# A minibinder against a Micrococcaceae DUF4259 domain-containing protein

A leucine flanked by two aspartates stands out in the largely acidic binding site on this target, a DUF4259 domain-containing protein from Micrococcaceae.

Target sequence: MSTLSEFFIADHRSAVAHAKALDARTAPPAQLPRLEVPDLTDLDVEILAELAAKTVHATGTECELGLVDIELDTLFVVPEAVSAVFAELKDLEDQEEVAVLAADWARTEEMATTAEVTEPLVRALSELASGADEDAMINLYFWAE

Starting design, a helical minibinder of 78 residues: MSFNEKLIFAIKRYADRILRELEEKGLDKNSAVAKIARSALEYADDFAKLNAKDEESREELKSTLRFLRRLYYYLKAN

Folding the sequences together gives this model.
Amino acid sequence: MSTLSEFFIADHRSAVAHAKALDARTAPPAQLPRLEVPDLTDLDVEILAELAAKTVHATGTECELGLVDIELDTLFVVPEAVSAVFAELKDLEDQEEVAVLAADWARTEEMATTAEVTEPLVRALSELASGADEDAMINLYFWAE
Amino acid sequence: MSFNEKLIFAIKRYADRILRELEEKGLDKNSAVAKIARSALEYADDFAKLNAKDEESREELKSTLRFLRRLYYYLKAN
């Protein structure tokens, strides 16, 4: 049985409400832009973030996720610089770089899967991350049960 | 790799993060927090030997991971 995890776009208040509904297994109060991805951990996302930062030549980006509320230990915020890196991937001139990134992530000991699984995920995440907007206080979040 | 194996790796990663944070803050390496982190590494290694893939084992590993993660973020903030 797969475990649940997902990315979504929200402001802080909406993100907390969304995560609480997911924790409770109830319908979230609003429909948010989201990407369901089973069996991911926050550490898998951080590894992807480091690989993506390298791909877009933003080495030195702080890729550790933030825990939004210590009392809500299932909800992470993706740092603004990281969400910008994810959003840039769809806009790279050489899209083979995205395919290579996805294959590299798949080969990590933590993921241990194939590029057929990871490449569509990376591309969908890049599209979703484009919805983040620092000036509007809208972030990319990651929830994992 | 099974999801239980991913959880074991995550437990070890967070235990290492706790120990790193203690060192960076100059805190006592023999503190209760340090002992908890080192015990978690040993627990992860012992659990890996069981090669357990069942739901009950998954819930135990998730609970352990969530505890260490909360501890890490609490330590990082203070």

All structures here are predicted, and every verdict on binding is computed from their interfaces, not measured.

That leucine, target Leu43, meets Arg13 and Tyr14 on the binder's first helix. The binder's third helix lies along the target loop that includes Glu64 and Asp73. Each trial makes one or more substitutions in the template, meaning the best design so far.

## The Asp73 loop and the Leu43 patch

Trial 1 combines Arg58Ser, Arg66Lys and Arg70Tyr in the third helix. Binder Arg58 only grazes the target's first three residues, while Arg66 and Arg70 each lie against target Asp73 and form a salt bridge with it. The modelled interface deteriorates. Lys66 keeps its bridge, but Tyr70 rests on target Ile70 instead, and Ser58 makes no lasting contact. Reduced pairing with Asp73 is a plausible cause, although the three effects cannot be separated.

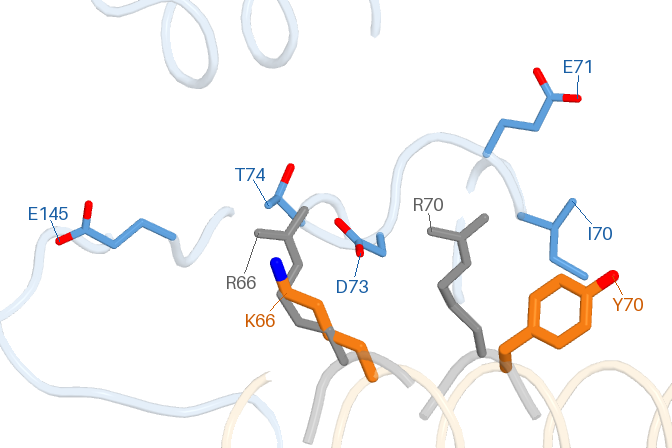
Arg70Tyr and Arg66Lys near target Ile70, Asp73 and Glu145, with old side chains in gray, new ones in orange and target residues in blue. These views use one predicted model apiece and draw its polar contacts as dashes; only those that persist from model to model count as bonds in the text.

Trial 2 makes Arg13Ala in the first helix, trimming a side chain that leans on target Leu43. Predicted binding is about the same, and the template keeps its arginine. Ala13 scarcely reaches the leucine, while binder Lys6 gains a hydrogen bond to the backbone of target Asp39. The lost packing may be worth little, or the new bond may offset it.

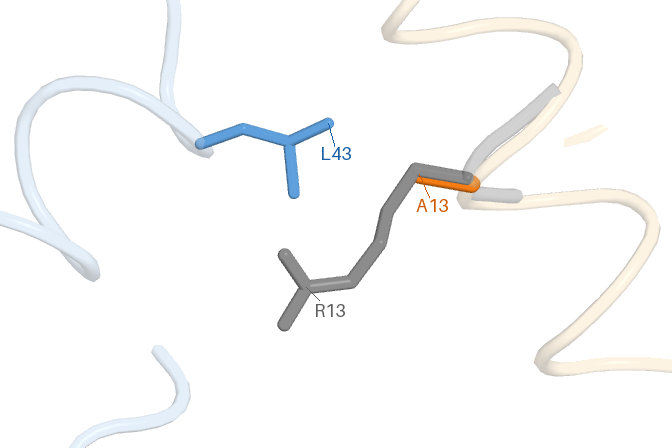
Arg13Ala beside target Leu43.

Trial 3 introduces Ala10Leu on the same helix, where the alanine just brushes target Leu43. The variant is predicted to bind worse. Leu10 presses against target Thr41 and Leu43, but binder Phe3 loses target Asp39, and binder Lys6 trades its hydrogen bond to the target backbone at Glu110 for one at Asp39. The added bulk seems to unsettle the neighboring contacts.

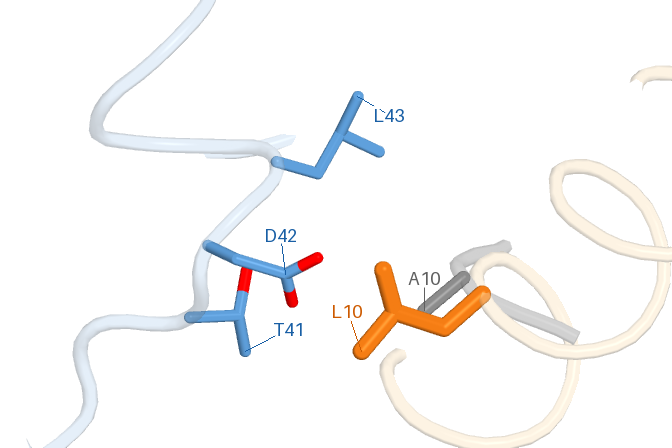
Ala10Leu with target Thr41, Asp42 and Leu43.

## The acidic residues facing the first helix

Trial 4 tests Phe9Leu, replacing a ring that lies against target Glu109. The modelled interface improves, and this design becomes the template. Leu9 touches both Glu109 and Glu110, and binder Arg13 gains a salt bridge to Glu109. The smaller aliphatic side chain may fit the glutamates' carbon stems better while leaving the arginine room to reach a carboxylate.

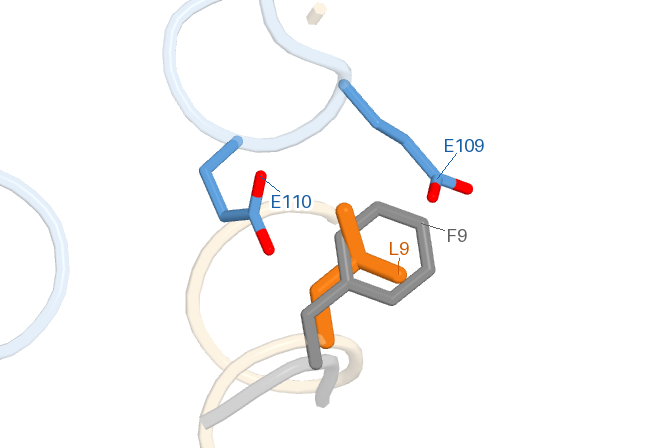
Phe9Leu beside target Glu109 and Glu110.

Trial 5 brings together Lys6Arg, Arg17Ala and Glu55Lys. Binder Lys6 pairs with target Asp44 and hydrogen-bonds to the Glu110 backbone, Arg17 pairs with target Glu46, and Glu55, on the third helix, skims target Met1. The design is predicted to bind far worse. It cannot be placed reliably on the target, so its contacts are unknown. Deleting one salt bridge while reshaping another could explain this, but no single substitution can be blamed.

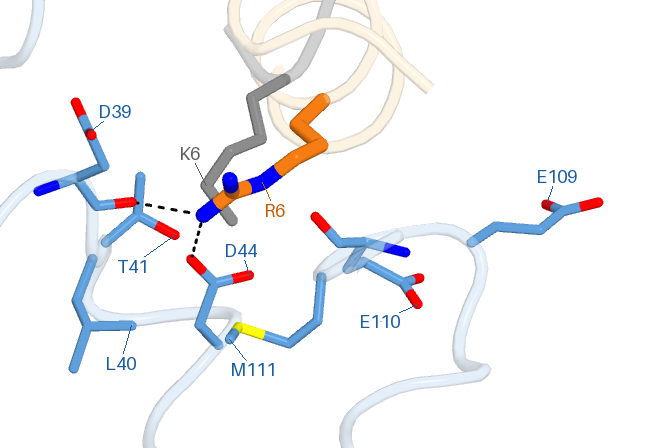
Lys6Arg among target residues including Asp39, Asp44 and Glu110.

## The target's N-terminus and the surface around Thr41

Trial 6 makes Phe3Met at the start of the first helix, where the ring contacts target Thr3 and Asp39. The modelled interface holds level, so the template stands. Met3 touches the same residues, suggesting that this packing needs no aromatic ring. A salt bridge also appears between binder Lys62 and target Glu145, without evident benefit.

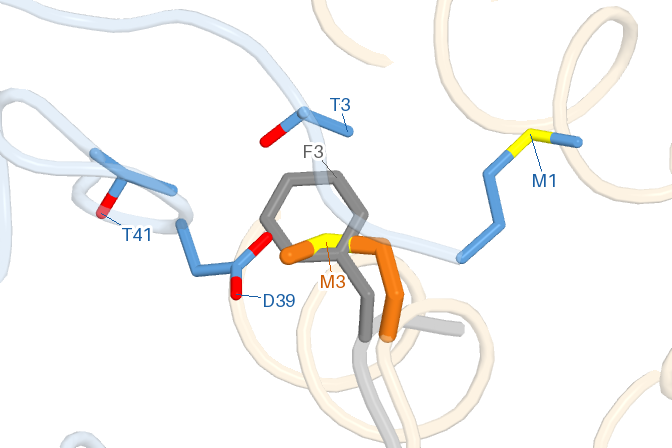
Phe3Met with target Met1, Thr3, Asp39 and Thr41.

Trial 7 places Ala52Leu in a binder loop, at a position with no persistent target contact. Predicted binding hardly moves, and the substitution is not kept. The leucine also stays clear of the target, which probably explains the result, although binder Lys62 again settles against target Glu145.

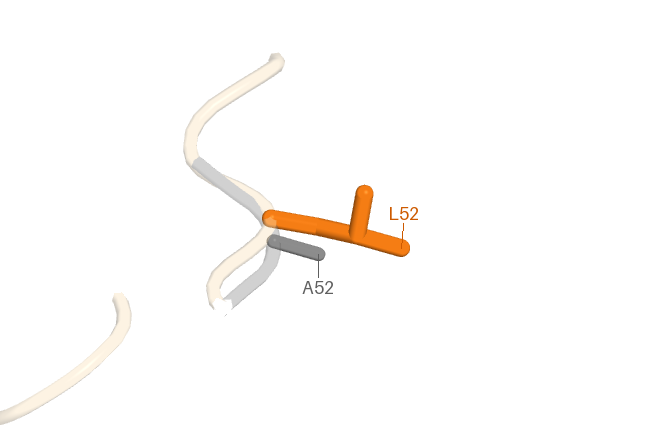
Ala52Leu, with no target residue near enough to be drawn.

Trial 8 applies Ala10Leu to the template carrying Leu9, in which Ala10 lightly touches target Leu43. The modelled interface deteriorates. Leu10 meets target Thr41 and Leu43, binder Met1 shifts from target Ala112 to Glu109, and Phe3 leaves target Asp39. Binder Lys6 switches backbone partners as in trial 3, so a smaller neighbor at position 9 apparently does not make room.

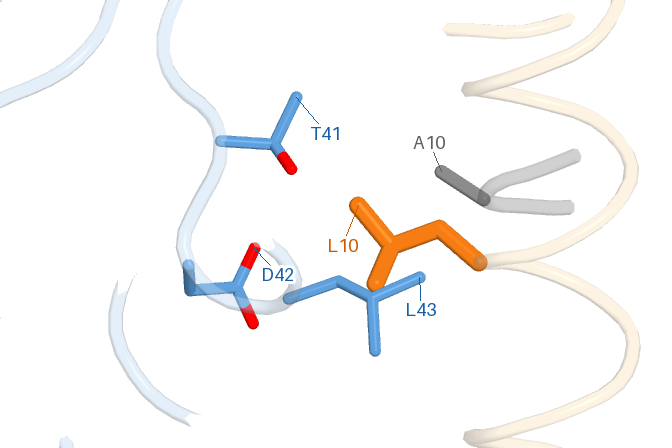
Ala10Leu next to target Thr41, Asp42 and Leu43.

Trial 9 tries Arg58Lys in the third helix. In this template the arginine donates a hydrogen bond to the backbone of target Met1. The variant is predicted to bind about as well and is not adopted. Lys58 only grazes the target's first three residues, while binder Tyr74 picks up target Ile70. The arginine's hydrogen bond therefore looks dispensable.

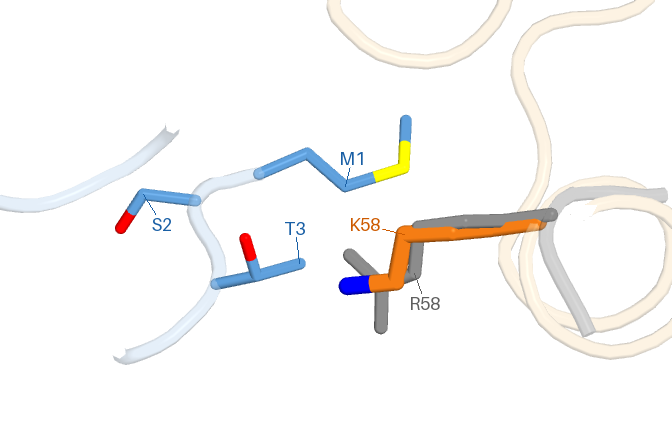
Arg58Lys near target Met1, Ser2 and Thr3.

Trial 10 combines Met1Lys, Phe3Met and Arg58Gln. Binder Met1 rests on target Ala112, Phe3 lies against target Thr3 and Asp39, and Arg58 bonds to the backbone of the target's own Met1. The design is predicted to bind better, and all three substitutions enter the template.

Lys1 retains the Ala112 contact and adds a hydrogen bond to the backbone of target Glu109, while Met3 keeps the ring's partners. Gln58 both bonds to and packs against target Met1. Binder Glu55 now touches that methionine too, and Lys62 pairs with target Glu145. Since Phe3Met alone is neutral, the gain probably involves Lys1, Gln58 or the combination.

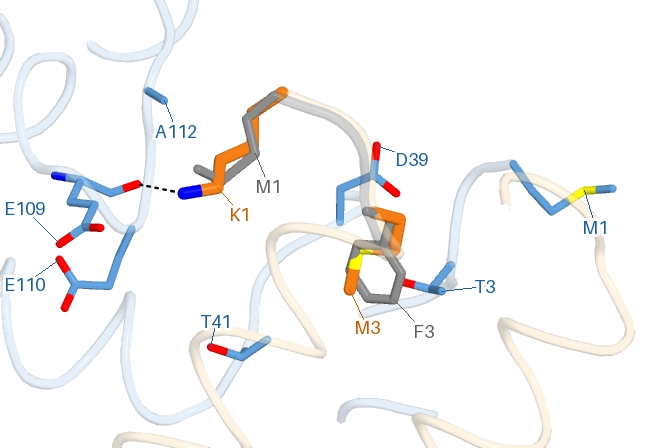
Phe3Met and Met1Lys with target residues including Thr3, Asp39, Glu109 and Ala112.

Trial 11 puts Ala10Leu into this updated template, where the alanine still makes only glancing contact with target Leu43. The modelled interface deteriorates sharply. Leu10 reaches target Thr41 and Leu43, but binder Tyr14 comes off Leu43, and Arg13 loses its salt bridges to target Glu109 and Glu110. New hydrogen bonds from binder Lys6 and Arg70 to the target backbone apparently cannot compensate.

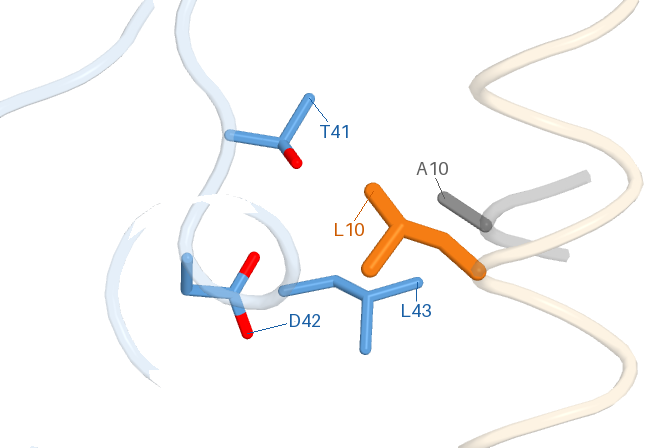
Ala10Leu alongside target Thr41, Asp42 and Leu43.

## Asp73, Asp42 and the target's C-terminus

Trial 12 makes Leu9Met, Arg66Glu and Arg70Glu. Binder Leu9 sits against target Glu109 and Glu110, both arginines pair with target Asp73, and Arg70 also touches target Ile70. Predicted binding is far worse. Met9 keeps the leucine's partners, but both bridges to Asp73 vanish, and Glu66 puts a negative charge beside that aspartate. Binder Lys1, Arg13 and Gln58 lose polar contacts as well. Charge repulsion is the likeliest cause, though the glutamates are not tested alone.

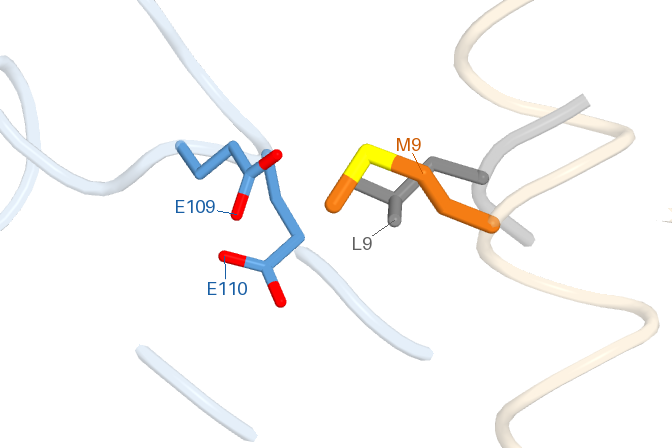
Leu9Met beside target Glu109 and Glu110.

Trial 13 tests Arg69Gln in the third helix. The arginine engages the target through a salt bridge to Asp42, a hydrogen bond to the Asp73 backbone and packing against Phe76. The modelled interface deteriorates. Gln69 manages only a hydrogen bond to Asp42, and binder Lys62 loses its bridge to target Glu145, whose backbone now bonds to binder Arg66. Glutamine, shorter and neutral, seems unable to link the surfaces that arginine spans.

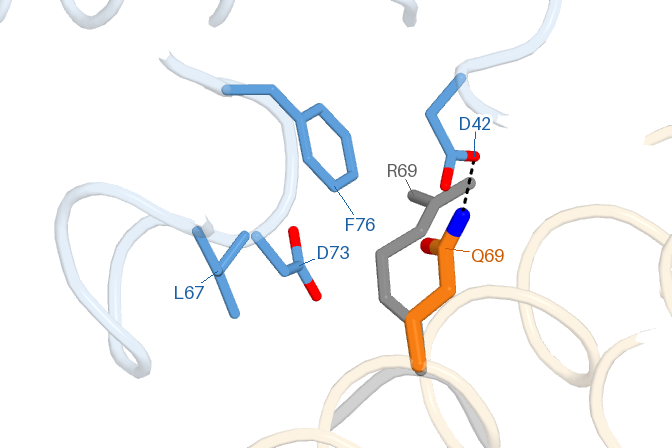
Arg69Gln with target Asp42, Leu67, Asp73 and Phe76.

Trial 14 introduces Lys62Leu two turns earlier on that helix, where the lysine forms a salt bridge with target Glu145. The modelled interface improves, and Leu62 joins the template. The leucine nestles against target Thr3 and Glu145. Binder Gln58 also reaches Thr3 and moves its hydrogen bond from the backbone of target Met1 to that of Ser2. Packing against both ends of the target chain may be worth more than an ion pair that comes and goes between variants.

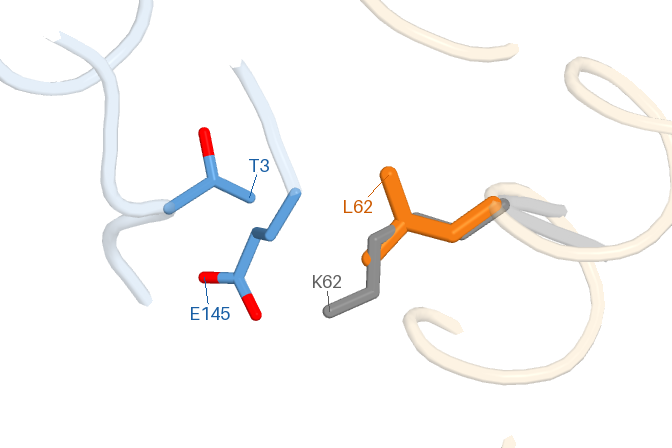
Lys62Leu with target Thr3 and Glu145.

Trial 15 makes Ala34Gly in the second helix, at a residue with no stable contact to the target. Predicted binding is essentially unchanged, and the alanine stays. Gly34 finds no partner either. Glycine generally destabilizes helices, but any such cost does not show in this outcome.

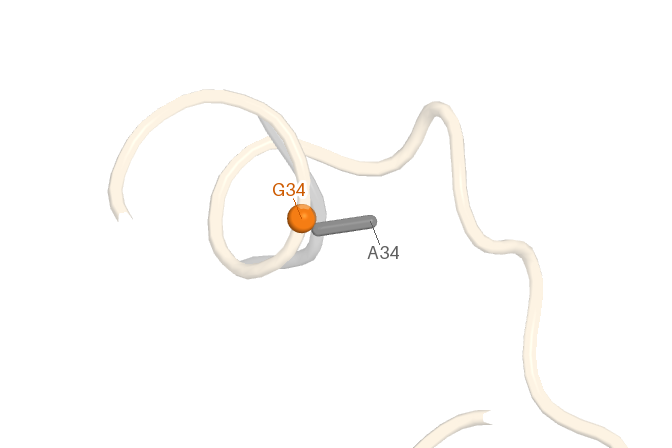
Ala34Gly, with no target residue close enough to appear.

Trial 16 tests Ala10Leu with Leu62 in place, the alanine again only brushing target Leu43. This variant is predicted to bind far worse. Leu10 contacts target Thr41, Asp42 and Leu43, while binder Tyr14 loses Leu43. Salt bridges from binder Arg13 to target Glu109 and from Arg17 to target Glu64 also break. The leucine probably acts as a wedge under the first helix.

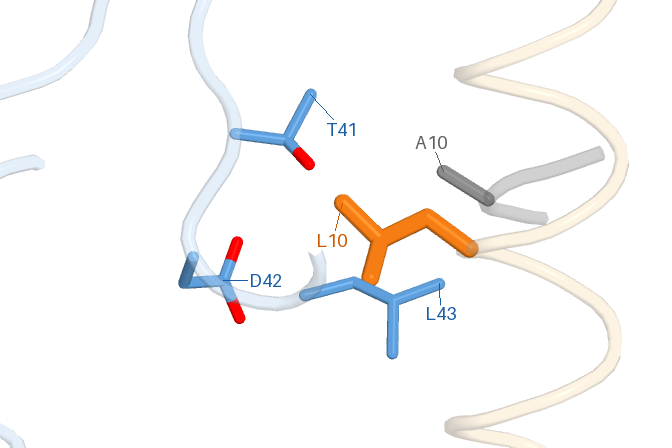
Ala10Leu shown with target Thr41, Asp42 and Leu43.

## The whole interface

The best design comes from trial 14 and carries Met1Lys, Phe3Met, Phe9Leu, Arg58Gln and Lys62Leu. It is predicted to bind far better than the starting design, and its interface is modelled with confidence.

Final sequence: KSMNEKLILAIKRYADRILRELEEKGLDKNSAVAKIARSALEYADDFAKLNAKDEESQEELLSTLRFLRRLYYYLKAN

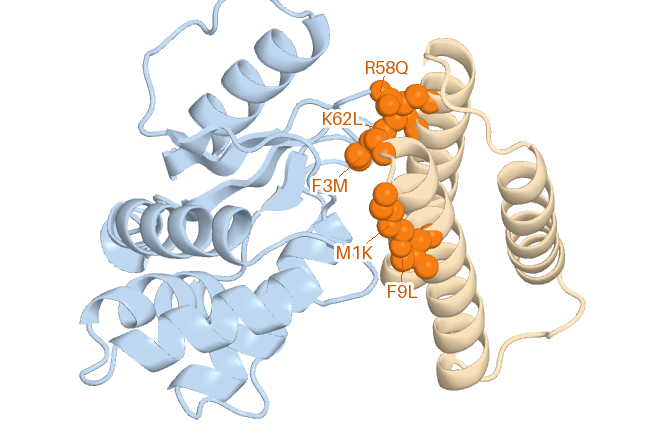
The final complex, with the target in pale blue, the binder in pale orange and side chains that differ from the start as orange spheres.

The predictions favor a positively charged binder face that matches the target's carboxylates. On the first helix, Lys6 pairs with target Asp44, Arg13 with Glu109 and Glu110, and Arg17 with Glu46 and Glu64. On the third, Arg69 pairs with target Asp42, while Arg66 and Arg70 cover Asp73. The case for Arg69 rests on a single substitution, whereas Lys6, Arg17, Arg66 and Arg70 are tested only in groups, and Arg13 is dispensable in the starting design. Binder Tyr14, Tyr72, Tyr73 and Lys76 add polar contacts and packing, but are never varied.

Near the target's chain ends and its Glu109 loop, the predictions favor leucine at binder positions 62 and 9, along with Lys1 and Gln58 as part of a combined change. Position 3 accepts phenylalanine or methionine. Position 10 is best kept small, since leucine there worsens predicted binding in every template tried despite making new contacts of its own. The predictions also argue against placing acidic side chains opposite target Asp73 or giving up the arginine that reaches Asp42.